# Substitutions in a minibinder against flavodoxin

A tryptophan, the first of an adjacent pair on a loop, marks the site on Negativicoccus succinicivorans flavodoxin addressed by this 75-residue minibinder. The binder's second and fourth helices lie against that pair and a neighbouring target helix. All structures and binding changes are computed, with none measured experimentally.

Target sequence: MAKPLIVYFSKTGHSKQLARLAQTLVGGDLCELNLVARYPENYILSVMRSGASLIAGELPKLRQIPDISAYREILLCYPLWWWELPTPVMRFLHDVDTTGKTIYPICSCGGGGLGKSVKRIRKLAPYAAVQKGIFIREADTNNKTAAESLAAYLAPLGK

Starting binder sequence: SRRAERRRLYRRWARRQGLDPDDPRAVLKLFARAVLEAESLEDFRRRMRALGYTPEEIDAILIAGVRAIARTLRQ

Predicted complex (target, then binder):
């Protein structure tokens, strides 16, 4: 009964929708990343704060660092902000031991693809088997296009 | 004058953040700090007004700041 951990960070709900869809497809436990200092409810200001954190060289603190020791596969669901992995996900990867894990990046975005996010994940998780990643357009995260693409991407895992 | 007061407030703020107010690169880091400290967009505007900026200048700063972040982070 080896099930994945599905870690997500979401502001507008798109990455949460993908995380829940992945859970339906392959099972597993959901884990939302929550910040000690919450982002404001305004989406644009939240994205600005993420960019400002990158400029200042500061990663936000998480309320809880999930224990990933029992999981061999980790799905990361996140938006693409500033062509980069969001800083809450960077903090997660910085603070956990991903040695020997297989990581499946799952990005929701308006149109920029994966940006630098997968390269960033590989840099922060150098001893994990980081998969190629998939992006799903935000317009598609709750329709059949997302379901078909994600199922194909996760097919090796789903068994 | 208001311009002189604004320069004094800006320079004091930069030094409090450990930045050289004469370094043109300090401006982007100060913008980032202001964004991180603000609780809302209205709070950001209020803080900038306290530094002597007009509403029109604040709008220009927001646009320029977002563009500068994008350029820096794009590579």
């Amino acid at each position: 009964m080896a099930k994945p951990l599905i870690v997500y960070f979401s502001k507008t709900g798109h990455s949460k929708q993908l995380a829940r869809l992945a859970q339906t497809l392959v099972g597993g436990d959901l884990c939302e990343l929550n910040l000690v200092a919450r982002y404001p409810e305004n989406y644009i200001l939240s994205v600005m704060r993420s960019g400002a954190s990158l400029i200042a060289g500061e990663l936000p603190k998480l309320r809880q660092i999930p224990d990933i020791s029992a999981y061999r596969e980790i799905l990361l669901c996140y938006p693409l902000w500033w062509w980069e992995l969001p800083t809450p996900v960077m903090r997660f990867l910085h603070d956990v031991d991903t040695t020997g894990k297989t990581i499946y990046p799952i990005c929701s975005c308006g149109g920029g693809g994966l940006g630098k996010s997968v390269k960033r994940i590989r840099k922060l998780a150098p001893y994990a088997a980081v998969q190629k990643g998939i992006f799903i357009r935000e317009a598609d995260t709750n329709n059949k296009t997302a379901a078909e693409s994600l199922a194909a991407y996760l097919a090796p895992l789903g068994k | 004058s208001r311009r002189a007061e604004r320069r004094r407030l800006y320079r004091r703020w930069a030094r409090r953040q450990g930045l050289d107010p004469d370094d043109p690169r300090a401006v982007l880091k100060l913008f980032a700090r202001a964004v991180l400290e603000a609780e809302s967009l209205e709070d950001f505007r209020r803080r900038m007004r306290a530094l002597g900026y007009t509403p029109e200048e604040i709008d220009a700063i927001l646009i320029a700041g977002v563009r500068a972040i994008a350029r820096t982070l794009r590579q």

Each design modifies the current lead, initially the starting binder, and substituted positions always belong to the binder.

Design 1. L to D at position 28 and I to T at position 69 replace two residues touching target I55, with I69 also meeting target G51 and W82. Predicted binding is much weaker. No reliable pose emerges, probably because polar groups suit this hydrophobic patch poorly.

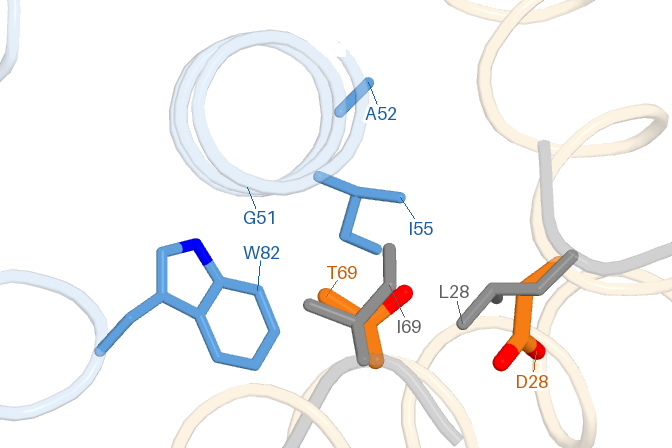
L to D at position 28 and I to T at position 69, old side chains gray and new orange, with target G51, A52, I55 and W82 in blue. These views use one predicted model apiece and draw its polar contacts as dashes; a bond that most other predictions lack is treated as absent in the text.

Design 2. V to A at position 35 accompanies I to K at position 69. V35 rests on target M48, R49 and A52, and I69 on target G51, I55 and W82. The design ranks far lower. Its placement is uncertain, and lost packing or a buried charge could be responsible.

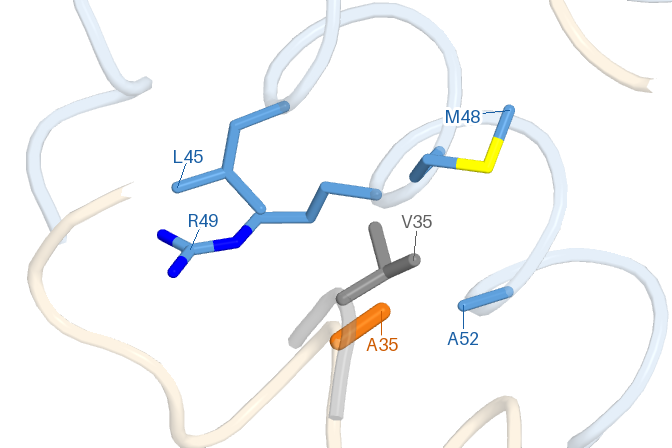
V to A at position 35, with target L45, M48, R49 and A52.

Design 3. E to D at position 39 is paired with L to V at position 73. E39 grazes target P40 and L45, while L73 lies against target L54, I55 and W82. Predicted binding is reduced, with no dependable pose. Valine may lack the reach of leucine.

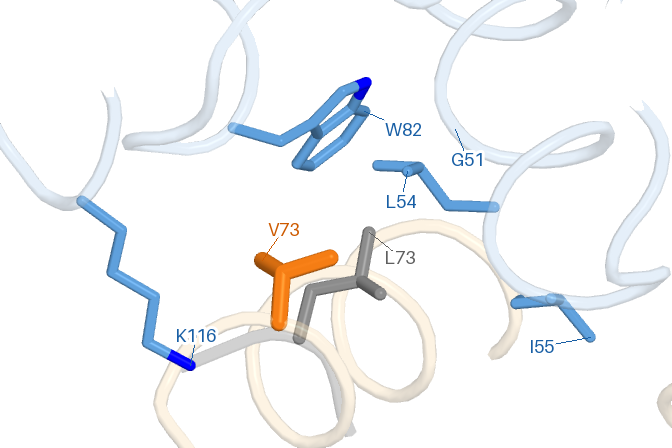
L to V at position 73, with target L54, I55, W82 and K116.

Design 4. V to I at position 35 and A to S at position 38 alter two residues whose backbones hydrogen-bond to target R49. The pair ranks lower. The binding geometry is unresolved, though the larger side chains may crowd the end of the binder's second helix.

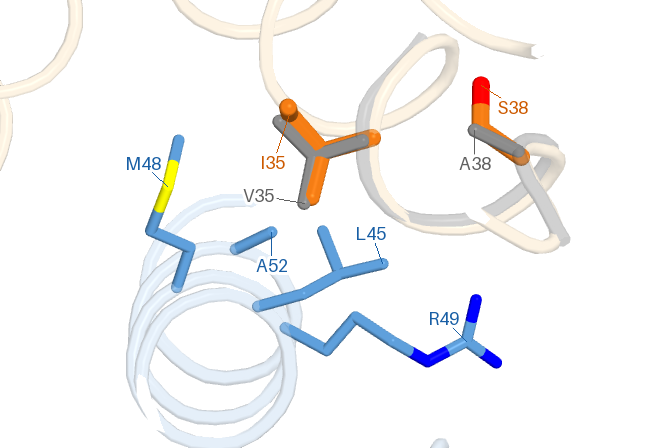
V to I at position 35 and A to S at position 38, with target M48, R49 and A52.

Design 5. A to T at position 32 comes with R to V at position 74. A32 sits against target A52 and I55, and R74 against target W83. Predicted binding is sharply reduced, and the binder cannot be placed reliably. Threonine may be too bulky, or valine too short to cover the ring.

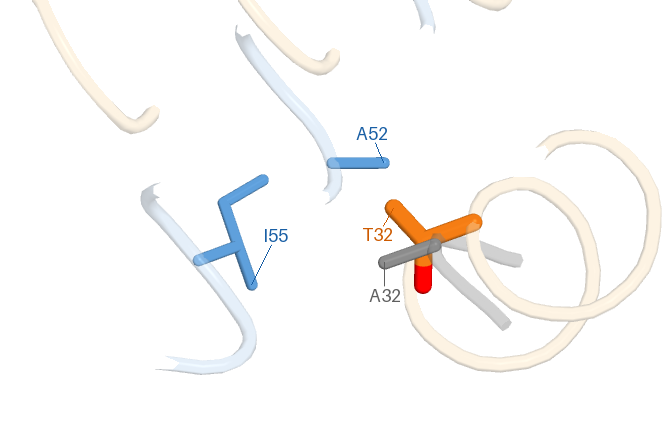
A to T at position 32, with target A52 and I55.

Design 6. A to G at position 32 and V to A at position 35 trim two side chains that meet target A52. This design ranks far lower and lacks a convincing pose. Both substitutions remove nonpolar surface, and glycine may also loosen the helix.

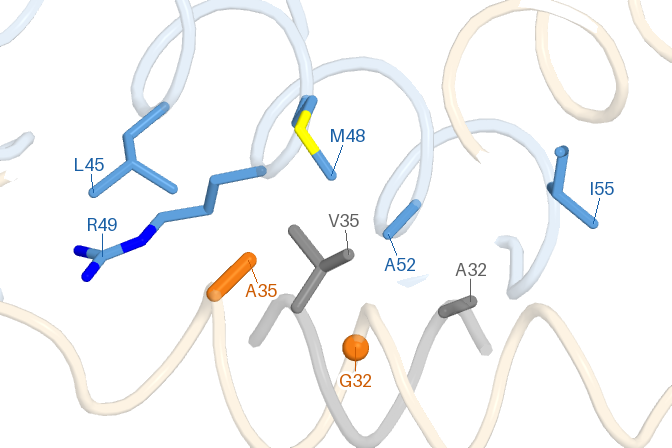
A to G at position 32 and V to A at position 35, with target M48, R49, A52 and I55.

Design 7. S to I at position 40 joins I to N at position 69. S40 brushes target L45, whereas I69 rests on target G51, I55 and W82. Predicted binding is far weaker, leaving the starting binder as the current lead. No pose is trustworthy, but an amide on that nonpolar patch is a plausible cause.

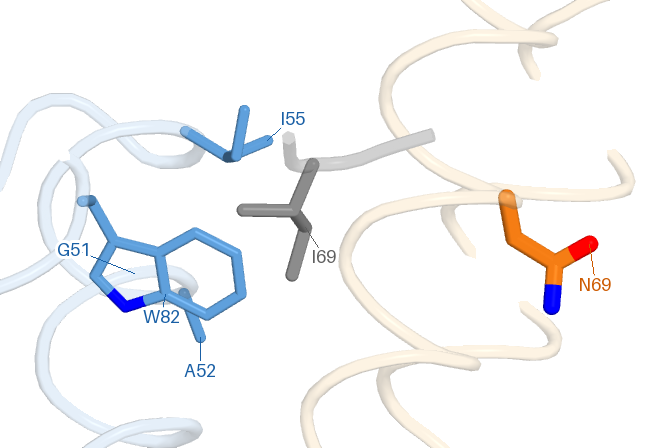
I to N at position 69, overlaid on the earlier pose, with target G51, A52, I55 and W82.

Design 8. W to F at position 13 changes a first-helix residue with no persistent target contact. Predicted binding is improved, and this becomes the current lead. F13 has no persistent contact either, and binder L36 loses its packing against target R49. The contacts do not explain the gain.

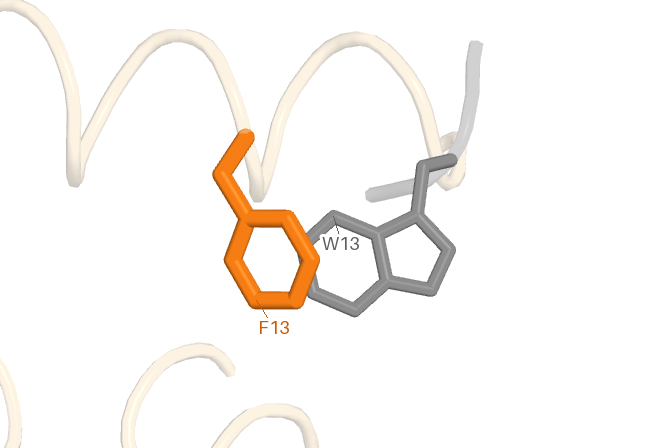
W to F at position 13, with the old binder overlaid on the new pose and no target residue near enough to draw.

Design 9. A to S at position 38 is combined with L to F at position 62. The A38 backbone hydrogen-bonds to target R49, and L62 just reaches target M48. The design ranks lower, with an uncertain pose. Both designs carrying S38 fare worse, but neither isolates it.

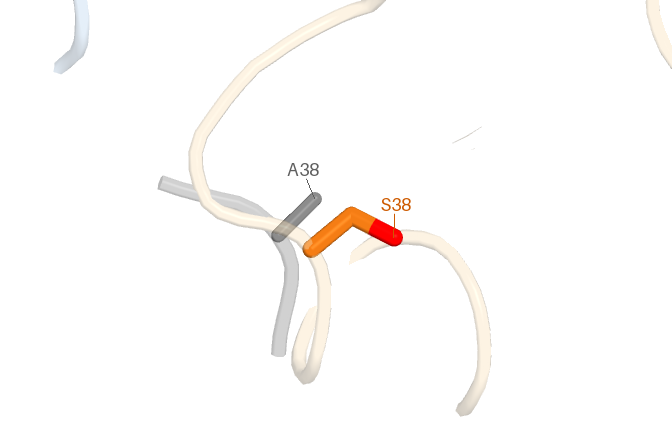
A to S at position 38, with no target residue near enough to draw.

Design 10. V to T at position 66 accompanies I to M at position 69. V66 contacts target M48, and I69 contacts target G51, I55 and W82. The pair ranks higher and is carried forward. T66 only skims target M48 and W82, while M69 keeps the isoleucine's partners and adds target A52. Flexible, unbranched methionine may fit better between target helix and tryptophan.

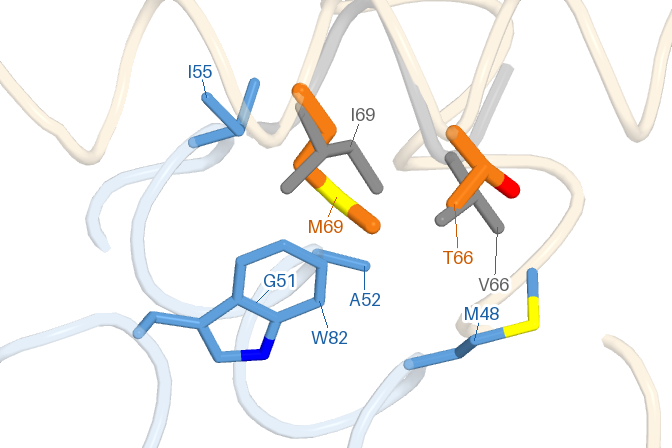
V to T at position 66 and I to M at position 69, with target M48, G51, A52, I55 and W82.

Design 11. L to V at position 19 alters a loop residue without lasting target contact, and K to R at position 29 alters one that grazes target I55. Predicted binding is stronger, so both enter the current lead. V19 and R29 engage the target no more than their predecessors, leaving the reason unclear.

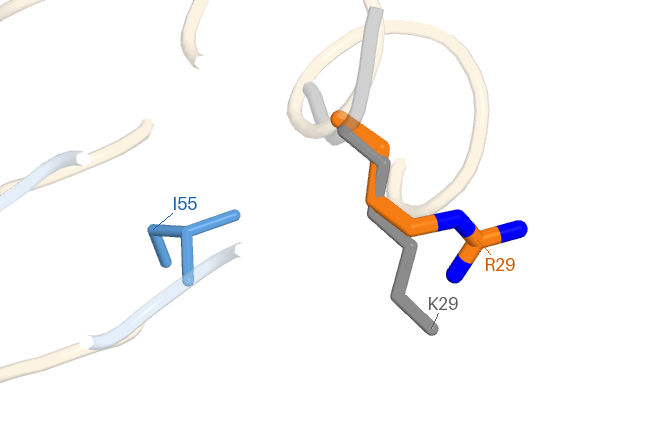
K to R at position 29, with target I55.

Design 12. L to A at position 28 and T to V at position 72 change two residues resting on target I55. Predicted binding is reduced. Both replacements still meet I55, and binder F31 gains target M48, but binder L36 loses its packing against target R49. The smaller alanine may let the helix shift.

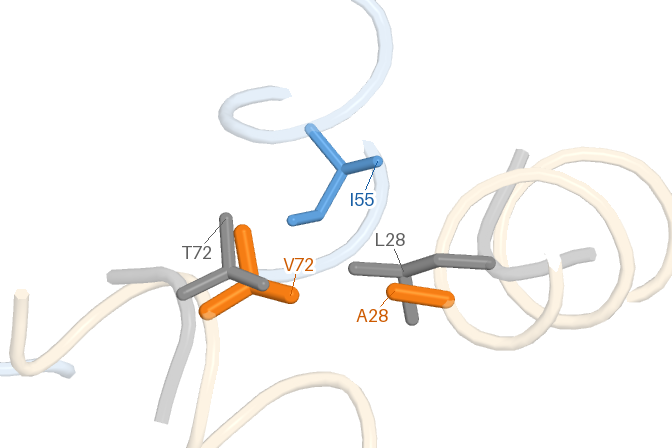
L to A at position 28 and T to V at position 72, with target I55.

Design 13. M to I at position 69 is paired with A to E at position 70. M69 touches target G51, A52, I55 and W82, and A70 touches target W82 and W83. The design ranks far lower. I69 loses target A52, binder L73 loses target G51, and E70 stays against both tryptophans, where a charge is probably costly.

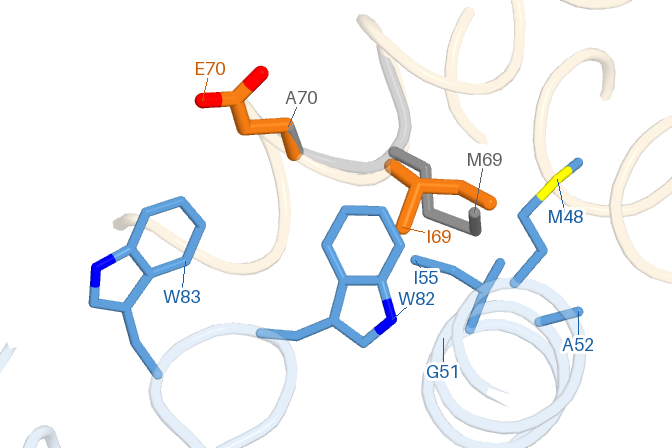
M to I at position 69 and A to E at position 70, with target G51, A52, I55, W82 and W83.

Design 14. L to Y at position 28 and R to W at position 74 replace residues contacting target I55 and W83, respectively. Predicted binding is greatly reduced. No reliable complex is obtained, perhaps because one or both rings are too large to fit.

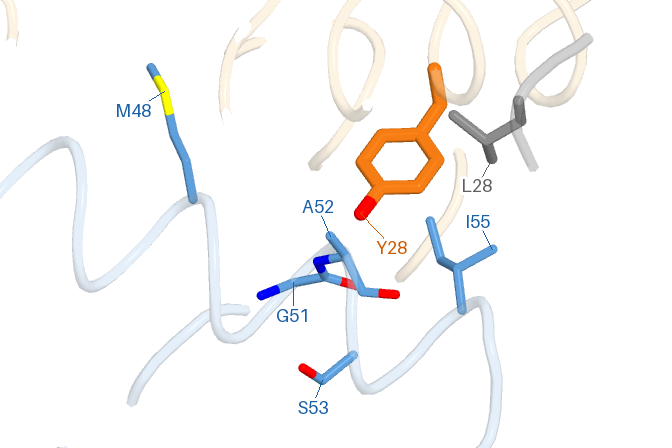
L to Y at position 28, with target M48, G51, A52, S53 and I55.

Design 15. R to V at position 33 comes with L to V at position 36. R33 forms a salt bridge with target E58, and L36 covers target R49, A52 and S53. The result ranks far lower, its pose unresolved. Valine cannot form the salt bridge, and two beta-branched residues may also destabilize the helix.

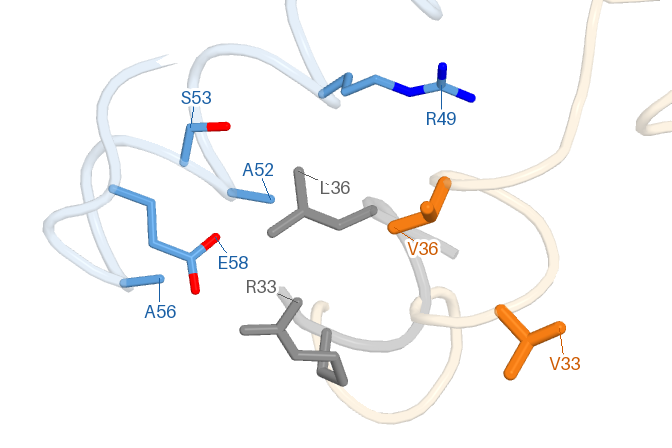
R to V at position 33 and L to V at position 36, with target R49, A52, S53 and E58.

Design 16. M to I at position 69, on its own, replaces the side chain spanning target G51, A52, I55 and W82. Predicted binding is weaker. The A52 contact disappears, as does packing of binder L36 on target R49 and binder L73 on target G51. This supports methionine's role in design 10 and suggests that glutamate deepens the loss in design 13.

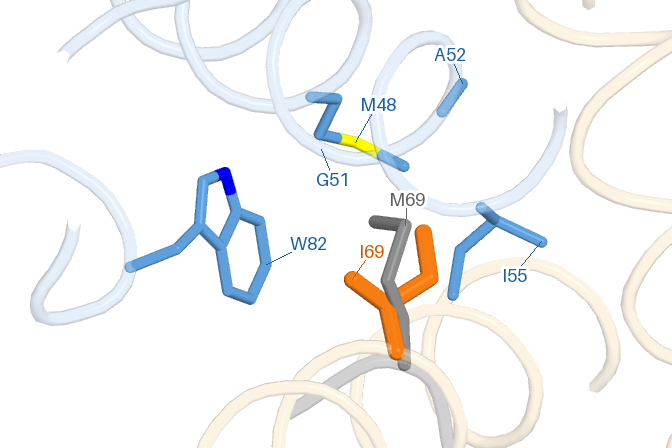
M to I at position 69, with target M48, G51, A52, I55 and W82.

Design 17. L to F at position 28 joins L to N at position 73. Both leucines touch target I55, and L73 also meets target G51, L54 and W82. Predicted binding is much weaker, with no dependable placement. Asparagine likely forfeits hydrophobic packing, and phenylalanine may add crowding.

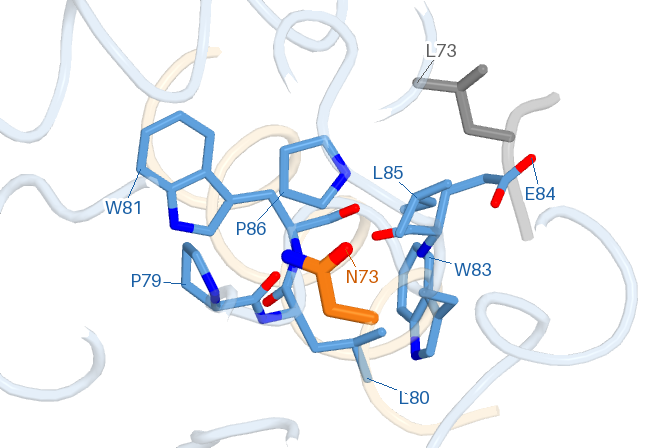
L to N at position 73, overlaid on the earlier pose, with target residues including W81, W83 and E84.

Design 18. M to H at position 69 changes the residue lying on target G51, A52, I55 and W82. The design ranks far lower and has no well-defined pose. A rigid, polar ring probably cannot follow this nonpolar surface as methionine does.

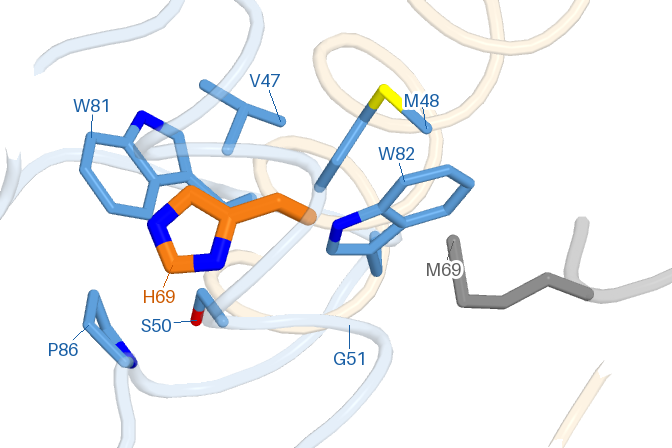
M to H at position 69, overlaid on the earlier pose, with target M48, G51, W81 and W82.

Design 19. L to A at position 28 and T to Y at position 72 replace two partners of target I55. Predicted binding is reduced. Y72 keeps that contact, but A28 only brushes it. Binder R29 and F31 gain packing on target I55 and M48, respectively, while binder L36 and M69 lose theirs on target R49 and G51. As in design 12, the interface may be shifting around a smaller residue 28.

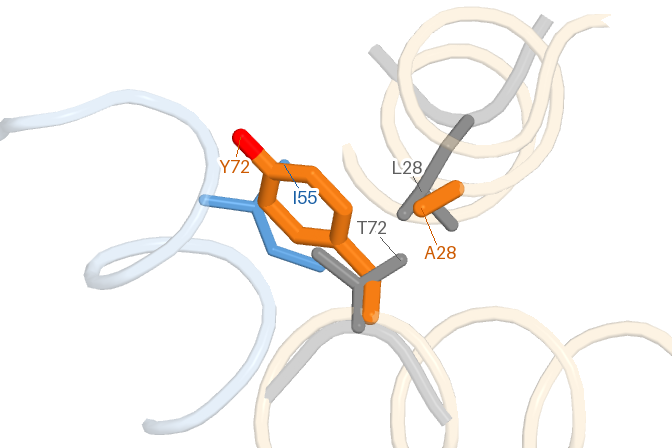
L to A at position 28 and T to Y at position 72, with target I55.

The best binder overall is design 11, which ranks far higher than the start and has a confidently predicted interface. It carries W to F at position 13, L to V at position 19, K to R at position 29, V to T at position 66 and I to M at position 69.

Final binder sequence: SRRAERRRLYRRFARRQGVDPDDPRAVLRLFARAVLEAESLEDFRRRMRALGYTPEEIDAILIAGTRAMARTLRQ

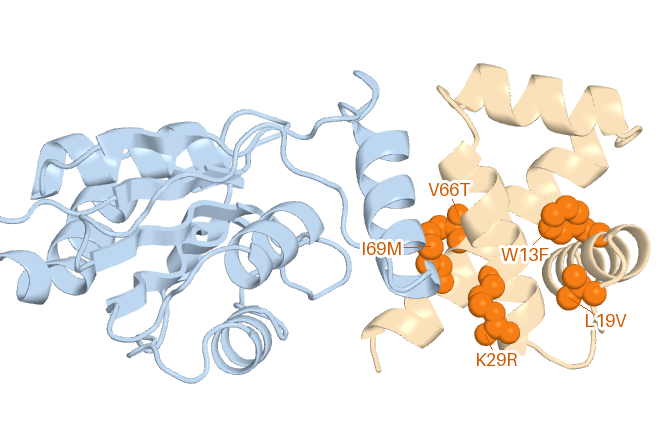
The final complex, with the target pale blue, the binder pale orange and side chains that differ from the start as orange spheres.

The predictions favor close, nonpolar coverage of target I55 and W82. The clearest preference is at binder position 69, where methionine ranks above isoleucine and far above histidine. Paired substitutions suggest, less directly, keeping leucine at 28, 36 and 73, valine at 35 and a small alanine at 32 and 70. Phenylalanine is preferred to tryptophan at 13, despite making no lasting contact.

Around this core, the modelled interface pairs binder R33 with target E58, lays binder R74 on target W83 and binder L41 on target L45, and hydrogen-bonds binder R25 to the backbone of target I55. The binder's backbone also bonds to target R49 and K116. Designs rank lower when they place polar or charged groups at core positions 28, 69, 70 or 73, shrink the residues facing the target helix, or put an aromatic ring at 28.